# Mutating a nanobody against a bacterial O-methyltransferase

The target is an O-methyltransferase from a Pseudomonadota bacterium.

Target sequence: MRERLVSADRWGINISANEGKIIQFLISLAKAKKIVEVGTLFGYSTVWIARSLPIDGRVWTIERDHEAVRQARKGFEGCGVAEKIVQLEGEAVDLLNGLSAQGPFDMIFIDANKSAYPQYLEWAADHIRPGGLIIADNTLLGGHVAADEKPESLSRAQYTEMRRFNDLIANDARFFGTILPTDEGLTVAIRR

Starting nanobody, numbered sequentially along the chain: QVQLVESGGGLVQPGGSLRLSCVASGFTISNFAMNWFRQAPGKEREFVAGVNSKGDKTYYADSVKGRFTVSRDDAKNTVYLQMNSLKPEDTGVYYCKRFPTSTSPSLWGQGTQVTVSS

Predicted structure:
């Protein structure tokens, strides 16, 4: 897994082992069996999720980059978890619409396009069971959300939509959530 | 005013058929995926059927697959749900929904009652 990611020159964008353990803890606590992941990349988080699933559990993981899908598949097979993982290649909006037929789900993990986080949250409100979990990575935007400053590395739209996502989690009655103070911020919410 | 209005619900005997319509106003459905949900008394809303924006992919909950057909007519700004071989378990309020985009949130209709009873 790590060797392939180094060769793809994307080492620094995977979740930490600590975040992986947090996700596994939450899966176990919620007794989650049906999980959606938006943003597979090279499959590090997907393997953490799959290893926590019971024998009848499944994770549907969405990625649009063909090369990333191909590399992640090799990793899943090498780690012995491939039968628990359904890879979906394409645009998250279209694939989430199709996944509606497989609902409800116990948990969603979001680590993808920042400007679409509110859209993924609206889907989750309709498709994550009551008491299920919504988890989103990189929601502190390197501290810029707390400082109320748009970073140079983000578009105006990405910054605006991430702040809207955080506001929804904090204030909308459909959710009960907080941001765990990892380096990048890990939002954890219960769908009410 | 942006809205979705469902119609065509009613009382029908088991084995019967109904056709629901959902008319959009204030926007055009051509750029949106469109869904049907339903809600039985005391239960959560559940997905029934969906059609993508192009109209070339449809999706169905297992409980209705083979019996229900979703379609769209973008020229009439309308989405349809043809419900055949209706069962008492299909009873509920049926809602039309505009699937969210990055710039447009979810939009729900008011719902139309479907009752399947002898």
């Amino acid at each position: 897994m790590r060797e392939r990611l180094v060769s793809a020159d994307r080492w620094g964008i995977n979740i930490s082992a600590n975040e992986g353990k947090i996700i596994q803890f939450l899966i176990s606590l919620a007794k989650a069996k049906k999980i959606v992941e938006v943003g597979t990349l090279f499959g590090y988080s997907t393997v953490w999720i799959a290893r926590s699933l019971p024998i009848d559990g499944r994770v549907w993981t969405i990625e649009r980059d063909h090369e990333a899908v191909r590399q992640a598949r090799k990793g899943f097979e090498g780690c012995g978890v491939a039968e628990k993982i359904v890879q979906l290649e394409g645009e998250a909006v279209d694939l989430l619409n199709g996944l509606s037929a497989q609902g409800p789900f116990d948990m969603i993990f979001i680590d993808a396009n920042k400007s679409a986080y509110p859209q993924y949250l609206e889907w989750a409100a309709d498709h994550i069971r009551p008491g299920g979990l919504i988890i989103a990575d990189n929601t502190l935007l390197g501290g810029h959300v707390a400082a109320d400053e748009k970073p140079e590395s983000l578009s105006r739209a990405q910054y605006t939509e991430m702040r809207r996502f955080n506001d929804l989690i904090a204030n909308d009655a459909r959710f009960f959530g907080t941001i765990l103070p990892t380096d990048e911020g890990l939002t954890v919410a219960i769908r009410r | 005013q942006v809205q979705l209005v469902e119609s065509g619900g009613g009382l029908v005997q088991p084995g019967g058929s109904l056709r629901l319509s959902c008319v959009a106003s204030g926007f055009t459905i051509s750029n949106f995926a469109m869904n049907w949900f339903r809600q039985a008394p005391g239960k959560e809303r559940e997905f029934v059927a969906g059609v993508n924006s192009k109209g070339d992919k449809t999706y169905y909950a297992d409980s209705v697959k083979g019996r229900f057909t979703v379609s769209r007519d973008d020229a009439k700004n309308t989405v349809y749900l043809q419900m055949n071989s209706l069962k008492p378990e299909d009873t509920g309020v049926y809602y039309c929904k505009r699937f969210p985009t990055s710039t447009s949130p979810s939009l729900w209709g008011q719902g139309t009652q479907v009752t399947v009873s002898s």

Every structure here was computed, and every effect on binding is a prediction drawn from those models, not a measurement.

## 1. S106L

S106L left the binder's predicted hold on the target far looser than that of the starting design, the first baseline. S106, in CDR3, had only grazed the target's E122 and D126, yet with leucine the complex could not be modelled reliably. A greasy side chain may be unwelcome beside those carboxylates, but such faint contacts hardly explain so large a loss.

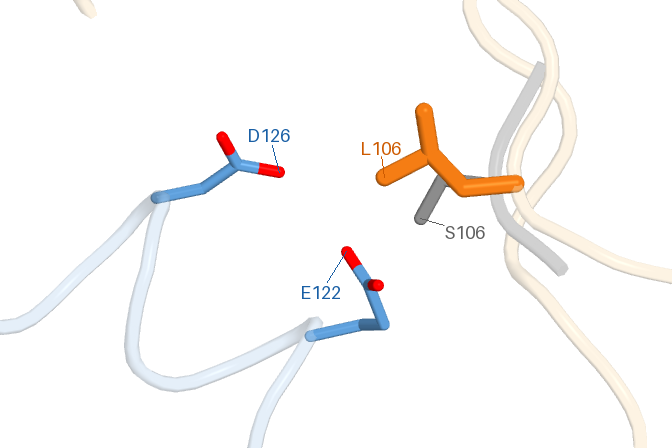
S106L beside target E122 and D126, with the old side chain gray, the new one orange and target residues blue. Throughout, dashed lines are the polar contacts of just the one model drawn; some don't hold up in repeat predictions, and the text doesn't count them.

## 2. S53R

S53R was a predicted improvement and became the baseline. Neither serine nor arginine at this CDR2 position touched the target consistently, so direct contacts did not account for the gain. The added positive charge may have suited the acidic target surface.

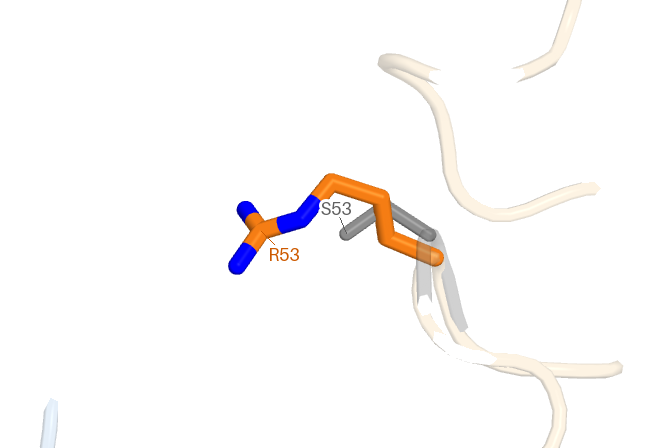
S53R, with no target residue near enough to draw.

## 3. K97N

Modelled with the target, the K97N variant appeared a much weaker binder. K97, at the base of CDR3, had formed a salt bridge with the target's D126, and the variant found no convincing binding mode. Asparagine is short and neutral, so it probably could not replace the lysine's reach or charge.

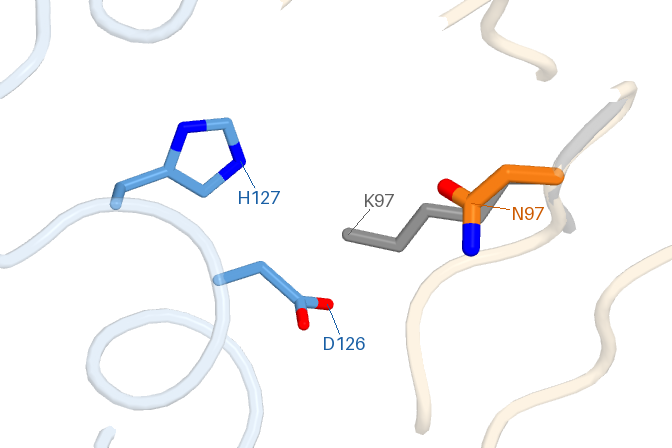
K97N laid onto the earlier design's pose, near target D126 and H127.

## 4. F99I/S106M

With F99I/S106M, predicted binding deteriorated sharply. In CDR3, F99 had rested against the target's V93, L96, N97 and W123, while S106 hydrogen-bonded to D126 in this baseline. No reliable complex emerged afterwards. Isoleucine lacks the broad aromatic face and methionine lacks the hydroxyl, so either mutation could have been responsible.

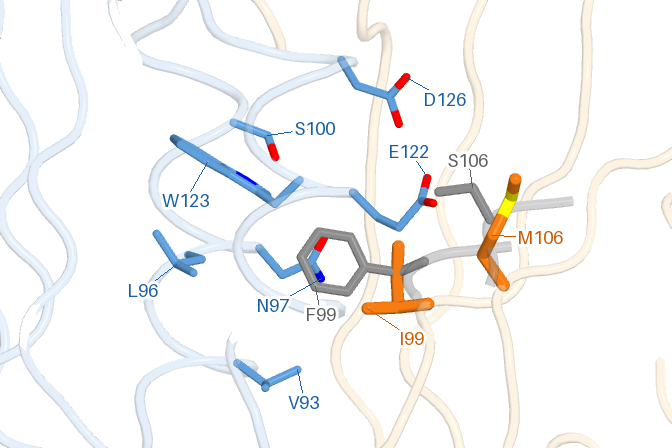
F99I/S106M among target V93, L96, N97, S100, E122, W123 and D126.

## 5. A33I/S106P

A33I/S106P made the computed grip much tighter, and both mutations were carried forward. In CDR1, A33 had scarcely reached the target's N97, whereas the larger isoleucine packed against it. P106 gave up the serine's hydrogen bond to target D126 and leaned on E122.

Elsewhere, the binder's K97 gained packing with E122, F37 with D126, and R53 formed a salt bridge to D94, while F99 lost touch with L96. These shifts suggest that the interface settled differently, perhaps because proline restricted the CDR3 backbone. This variant alone could not divide the credit between the mutations.

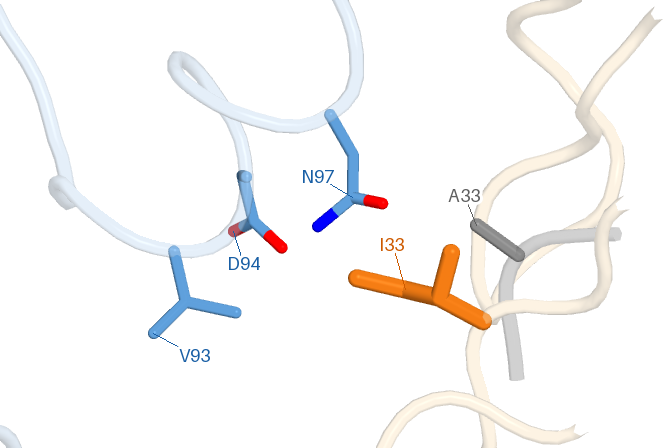
The A33I mutation, with target V93, D94 and N97.

## 6. K97R

K97R was a large predicted step back from the baseline. The lysine had formed salt bridges with the target's E122 and D126. With arginine the binder docked differently, R97 pairing with target D65 and lying against E67. Taken with K97N, this suggests that the original site needs lysine's slender shape as well as its charge.

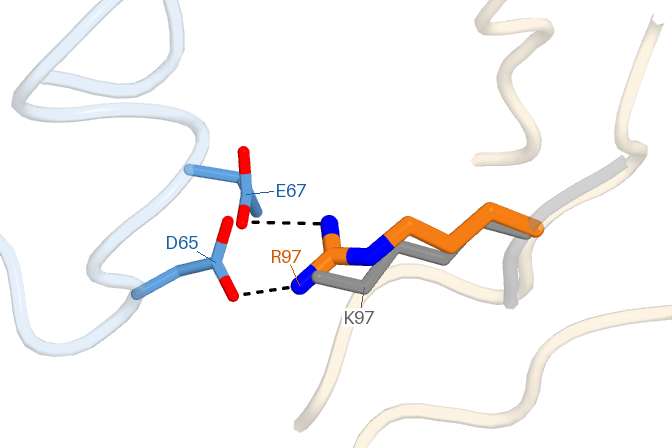
K97R near target D65 and E67, with the old binder laid onto the new pose.

## 7. T28S

The T28S variant seemed no different as a binder in the model and was not kept. This CDR1 position made no lasting target contact with either residue, so the missing methyl group presumably mattered little. The binder's P100 picked up packing against target Q119, without evident benefit.

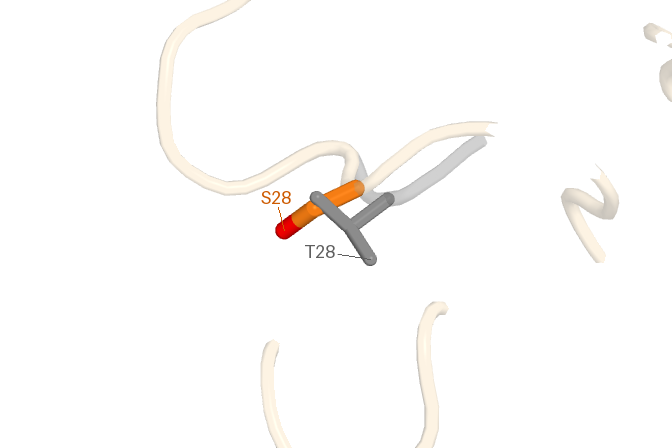
T28S, with no target residue within drawing range.

## 8. K57Q

Relative to the baseline, predicted binding improved with K57Q, which was adopted. Neither lysine nor glutamine at this CDR2 position engaged the target steadily, leaving the gain unexplained. Since this mutation removed a positive charge and S53R added one, net charge alone could not account for both.

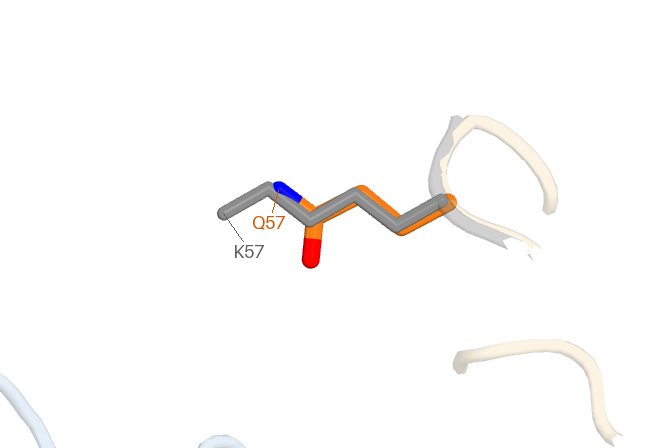
K57Q, with no target residue close enough to show.

## 9. P106S

P106S loosened the modelled hold considerably. Proline had packed against the target's E122, while the restored serine only brushed E122 and D126. The binder's K97 also lost its packing and salt bridge with E122, and F99 came away from Q119.

This reversion isolated the proline and showed that it mattered in this background. Its ring probably holds CDR3 in a shape that lets other loop residues reach their partners.

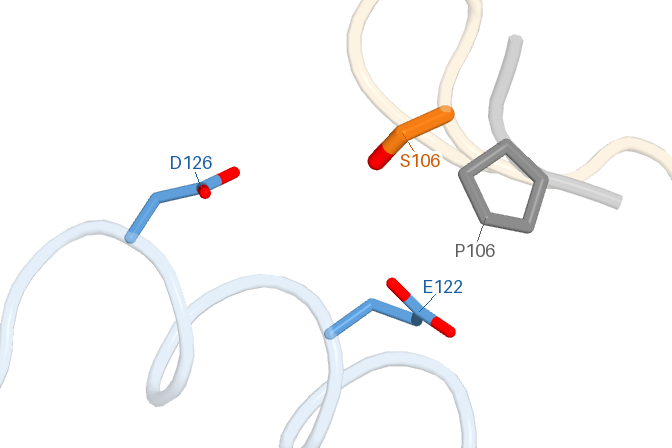
P106S next to target E122 and D126.

## 10. S102N

S102N brought no real predicted change, so serine stayed. S102, in CDR3, had lightly touched the target's Q119 and E161. Asparagine hydrogen-bonded to Q119, but the binder's P100 lost its backbone hydrogen bond to that same residue. One polar contact seems to have been traded for another.

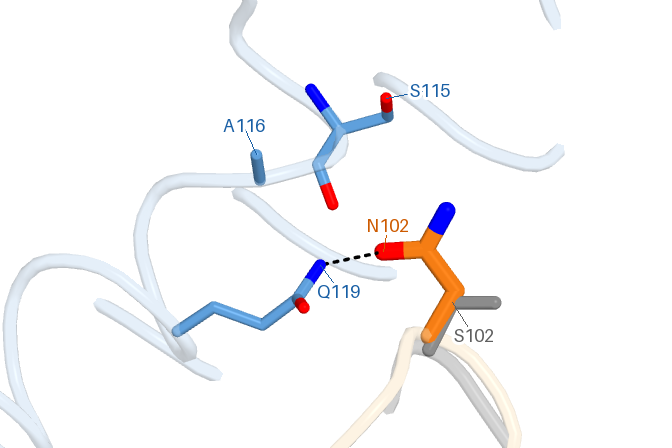
S102N with target S115, A116 and Q119.

## 11. Y59L/S102F

In the modelled complex, the Y59L/S102F variant looked a far weaker binder. Y59, in CDR2, had lain against the target's N97 and G98, and S102 had skimmed Q119 and E161. The variant had no dependable docking position. A flat ring suits the exposed backbone at a glycine, so leucine may have fitted poorly, or phenylalanine may have crowded the loop's polar surroundings. Neither mutation was tested alone.

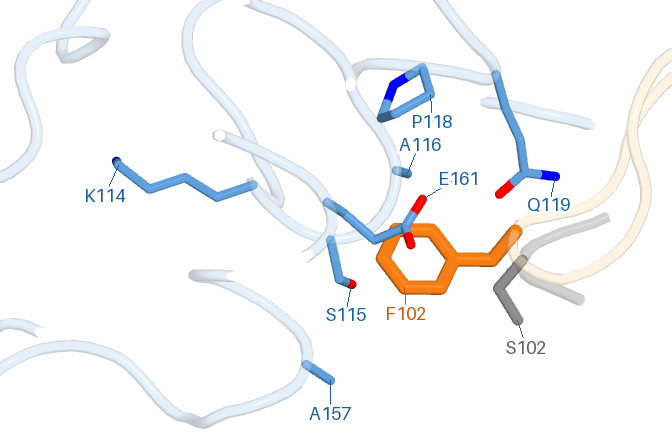
S102F laid onto the earlier design's pose, near target residues including S115, Q119 and E161.

## 12. P106Y

Predicted binding declined with P106Y. Tyrosine kept the packing against the target's E122 and also reached R174, yet the extra contact did not pay off. It cost less than serine had, so bulk was not simply forbidden here. A plausible reading is that covering E122 helps, while proline also supplies a backbone constraint that tyrosine cannot.

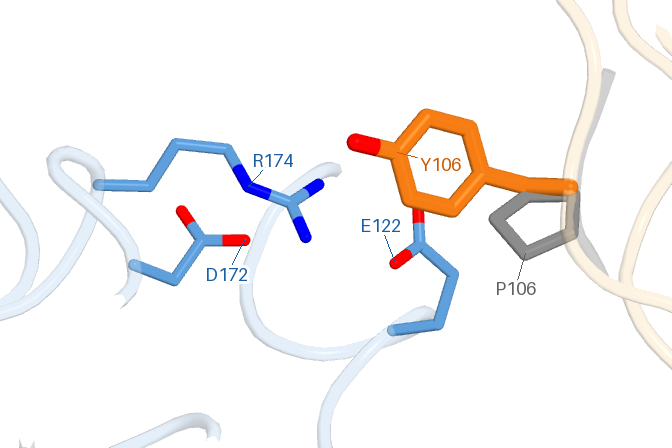
P106Y with target E122, D172 and R174.

## 13. P100E

P100E left the predicted hold far looser. P100, in CDR3, had packed against the target's E122 and made a backbone hydrogen bond to Q119. With glutamate, the model could not place the binder with any certainty. The mutation likely both freed the loop and put a negative charge against E122.

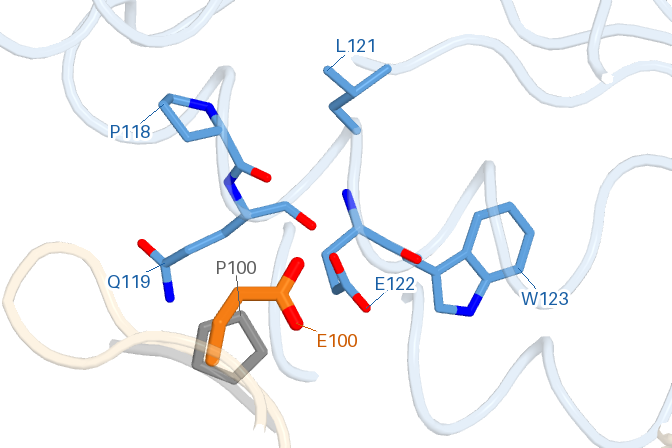
P100E laid onto the earlier design's pose, near target residues including Q119, E122 and W123.

## 14. P100T

P100T was a predicted regression, though milder than P100E. Threonine packed against the target's Q119 and E122, but the backbone hydrogen bond to Q119 disappeared, as did the packing of binder K97 on E122. Together, the two substitutions suggest that proline sets the loop's geometry and that negative charge adds a further penalty.

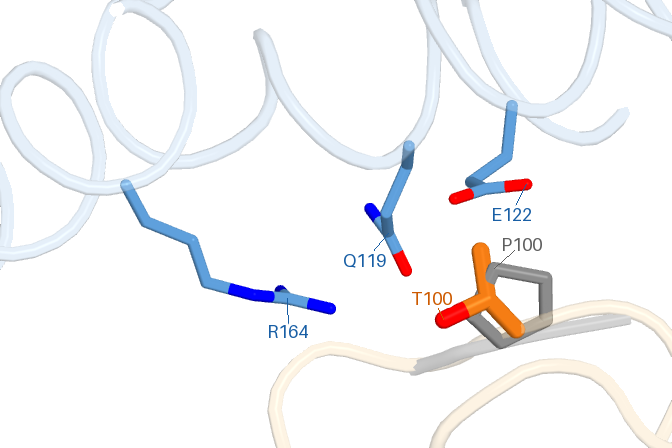
P100T with target Q119, E122 and R164.

## 15. S102E

As modelled, the S102E variant bound about as well as the baseline and was not adopted. In place of serine's faint contacts with the target's Q119 and E161, glutamate packed against S115 and hydrogen-bonded to it. As with asparagine, a new hydrogen bond brought no gain, perhaps because water serves these polar groups equally well.

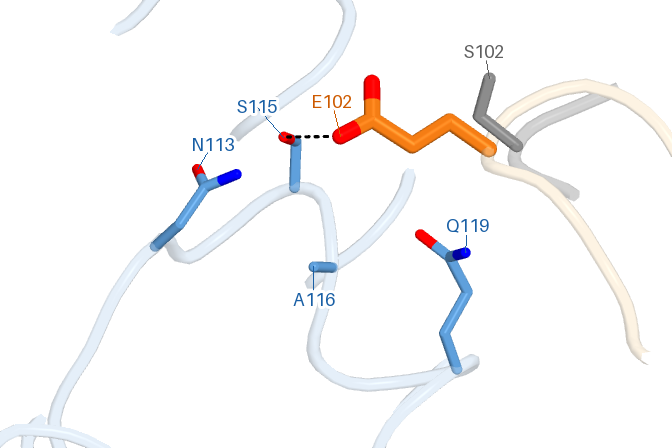
S102E with target N113, S115, A116 and Q119.

## What the predictions favor

The best design was A33I/S53R/K57Q/S106P. It had a confidently modelled interface and was predicted to bind far better than the starting nanobody.

Final sequence: QVQLVESGGGLVQPGGSLRLSCVASGFTISNFIMNWFRQAPGKEREFVAGVNRKGDQTYYADSVKGRFTVSRDDAKNTVYLQMNSLKPEDTGVYYCKRFPTSTSPPLWGQGTQVTVSS

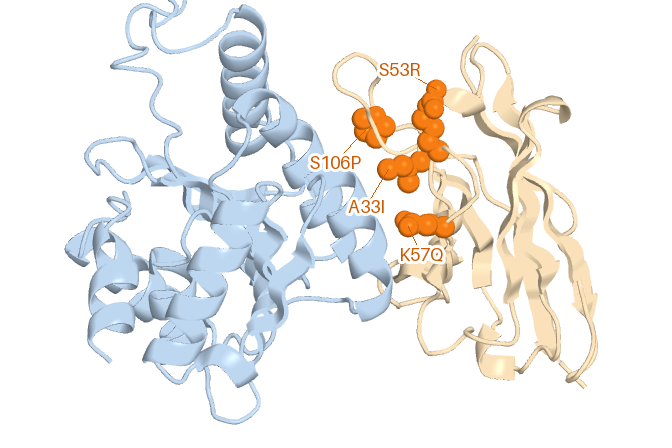
The final complex, with the target pale blue, the binder pale orange and side chains that differ from the start shown as orange spheres.

The predictions favor a well-shaped CDR3 against the target's helical stretch from Q119 to H127. Binder position 97 wants lysine, bridging target E122 and D126. Positions 100 and 106 want prolines, both resting on E122, with the P100 backbone bonded to Q119.

Aromatic side chains carried much of the remaining interface. Binder F99 lay against target V93, Q119, E122 and W123, and Y59 against N97 and G98, although both were only mutated alongside other positions. Binder I33 packed on target N97, which N35 hydrogen-bonded, but the isoleucine's own contribution was never isolated. In the untested framework, F37 covered target D126 and H127, F47 covered S100, A101 and H127, and E44 touched P130 and paired with R191.

Binder R53 and Q57 were favored without a steady target contact in the final model. Position 28 tolerated serine, and position 102 accepted asparagine or glutamate. The models argue against replacing K97, even with arginine, and against giving up either proline, especially for an acidic residue at position 100 facing the target's E122.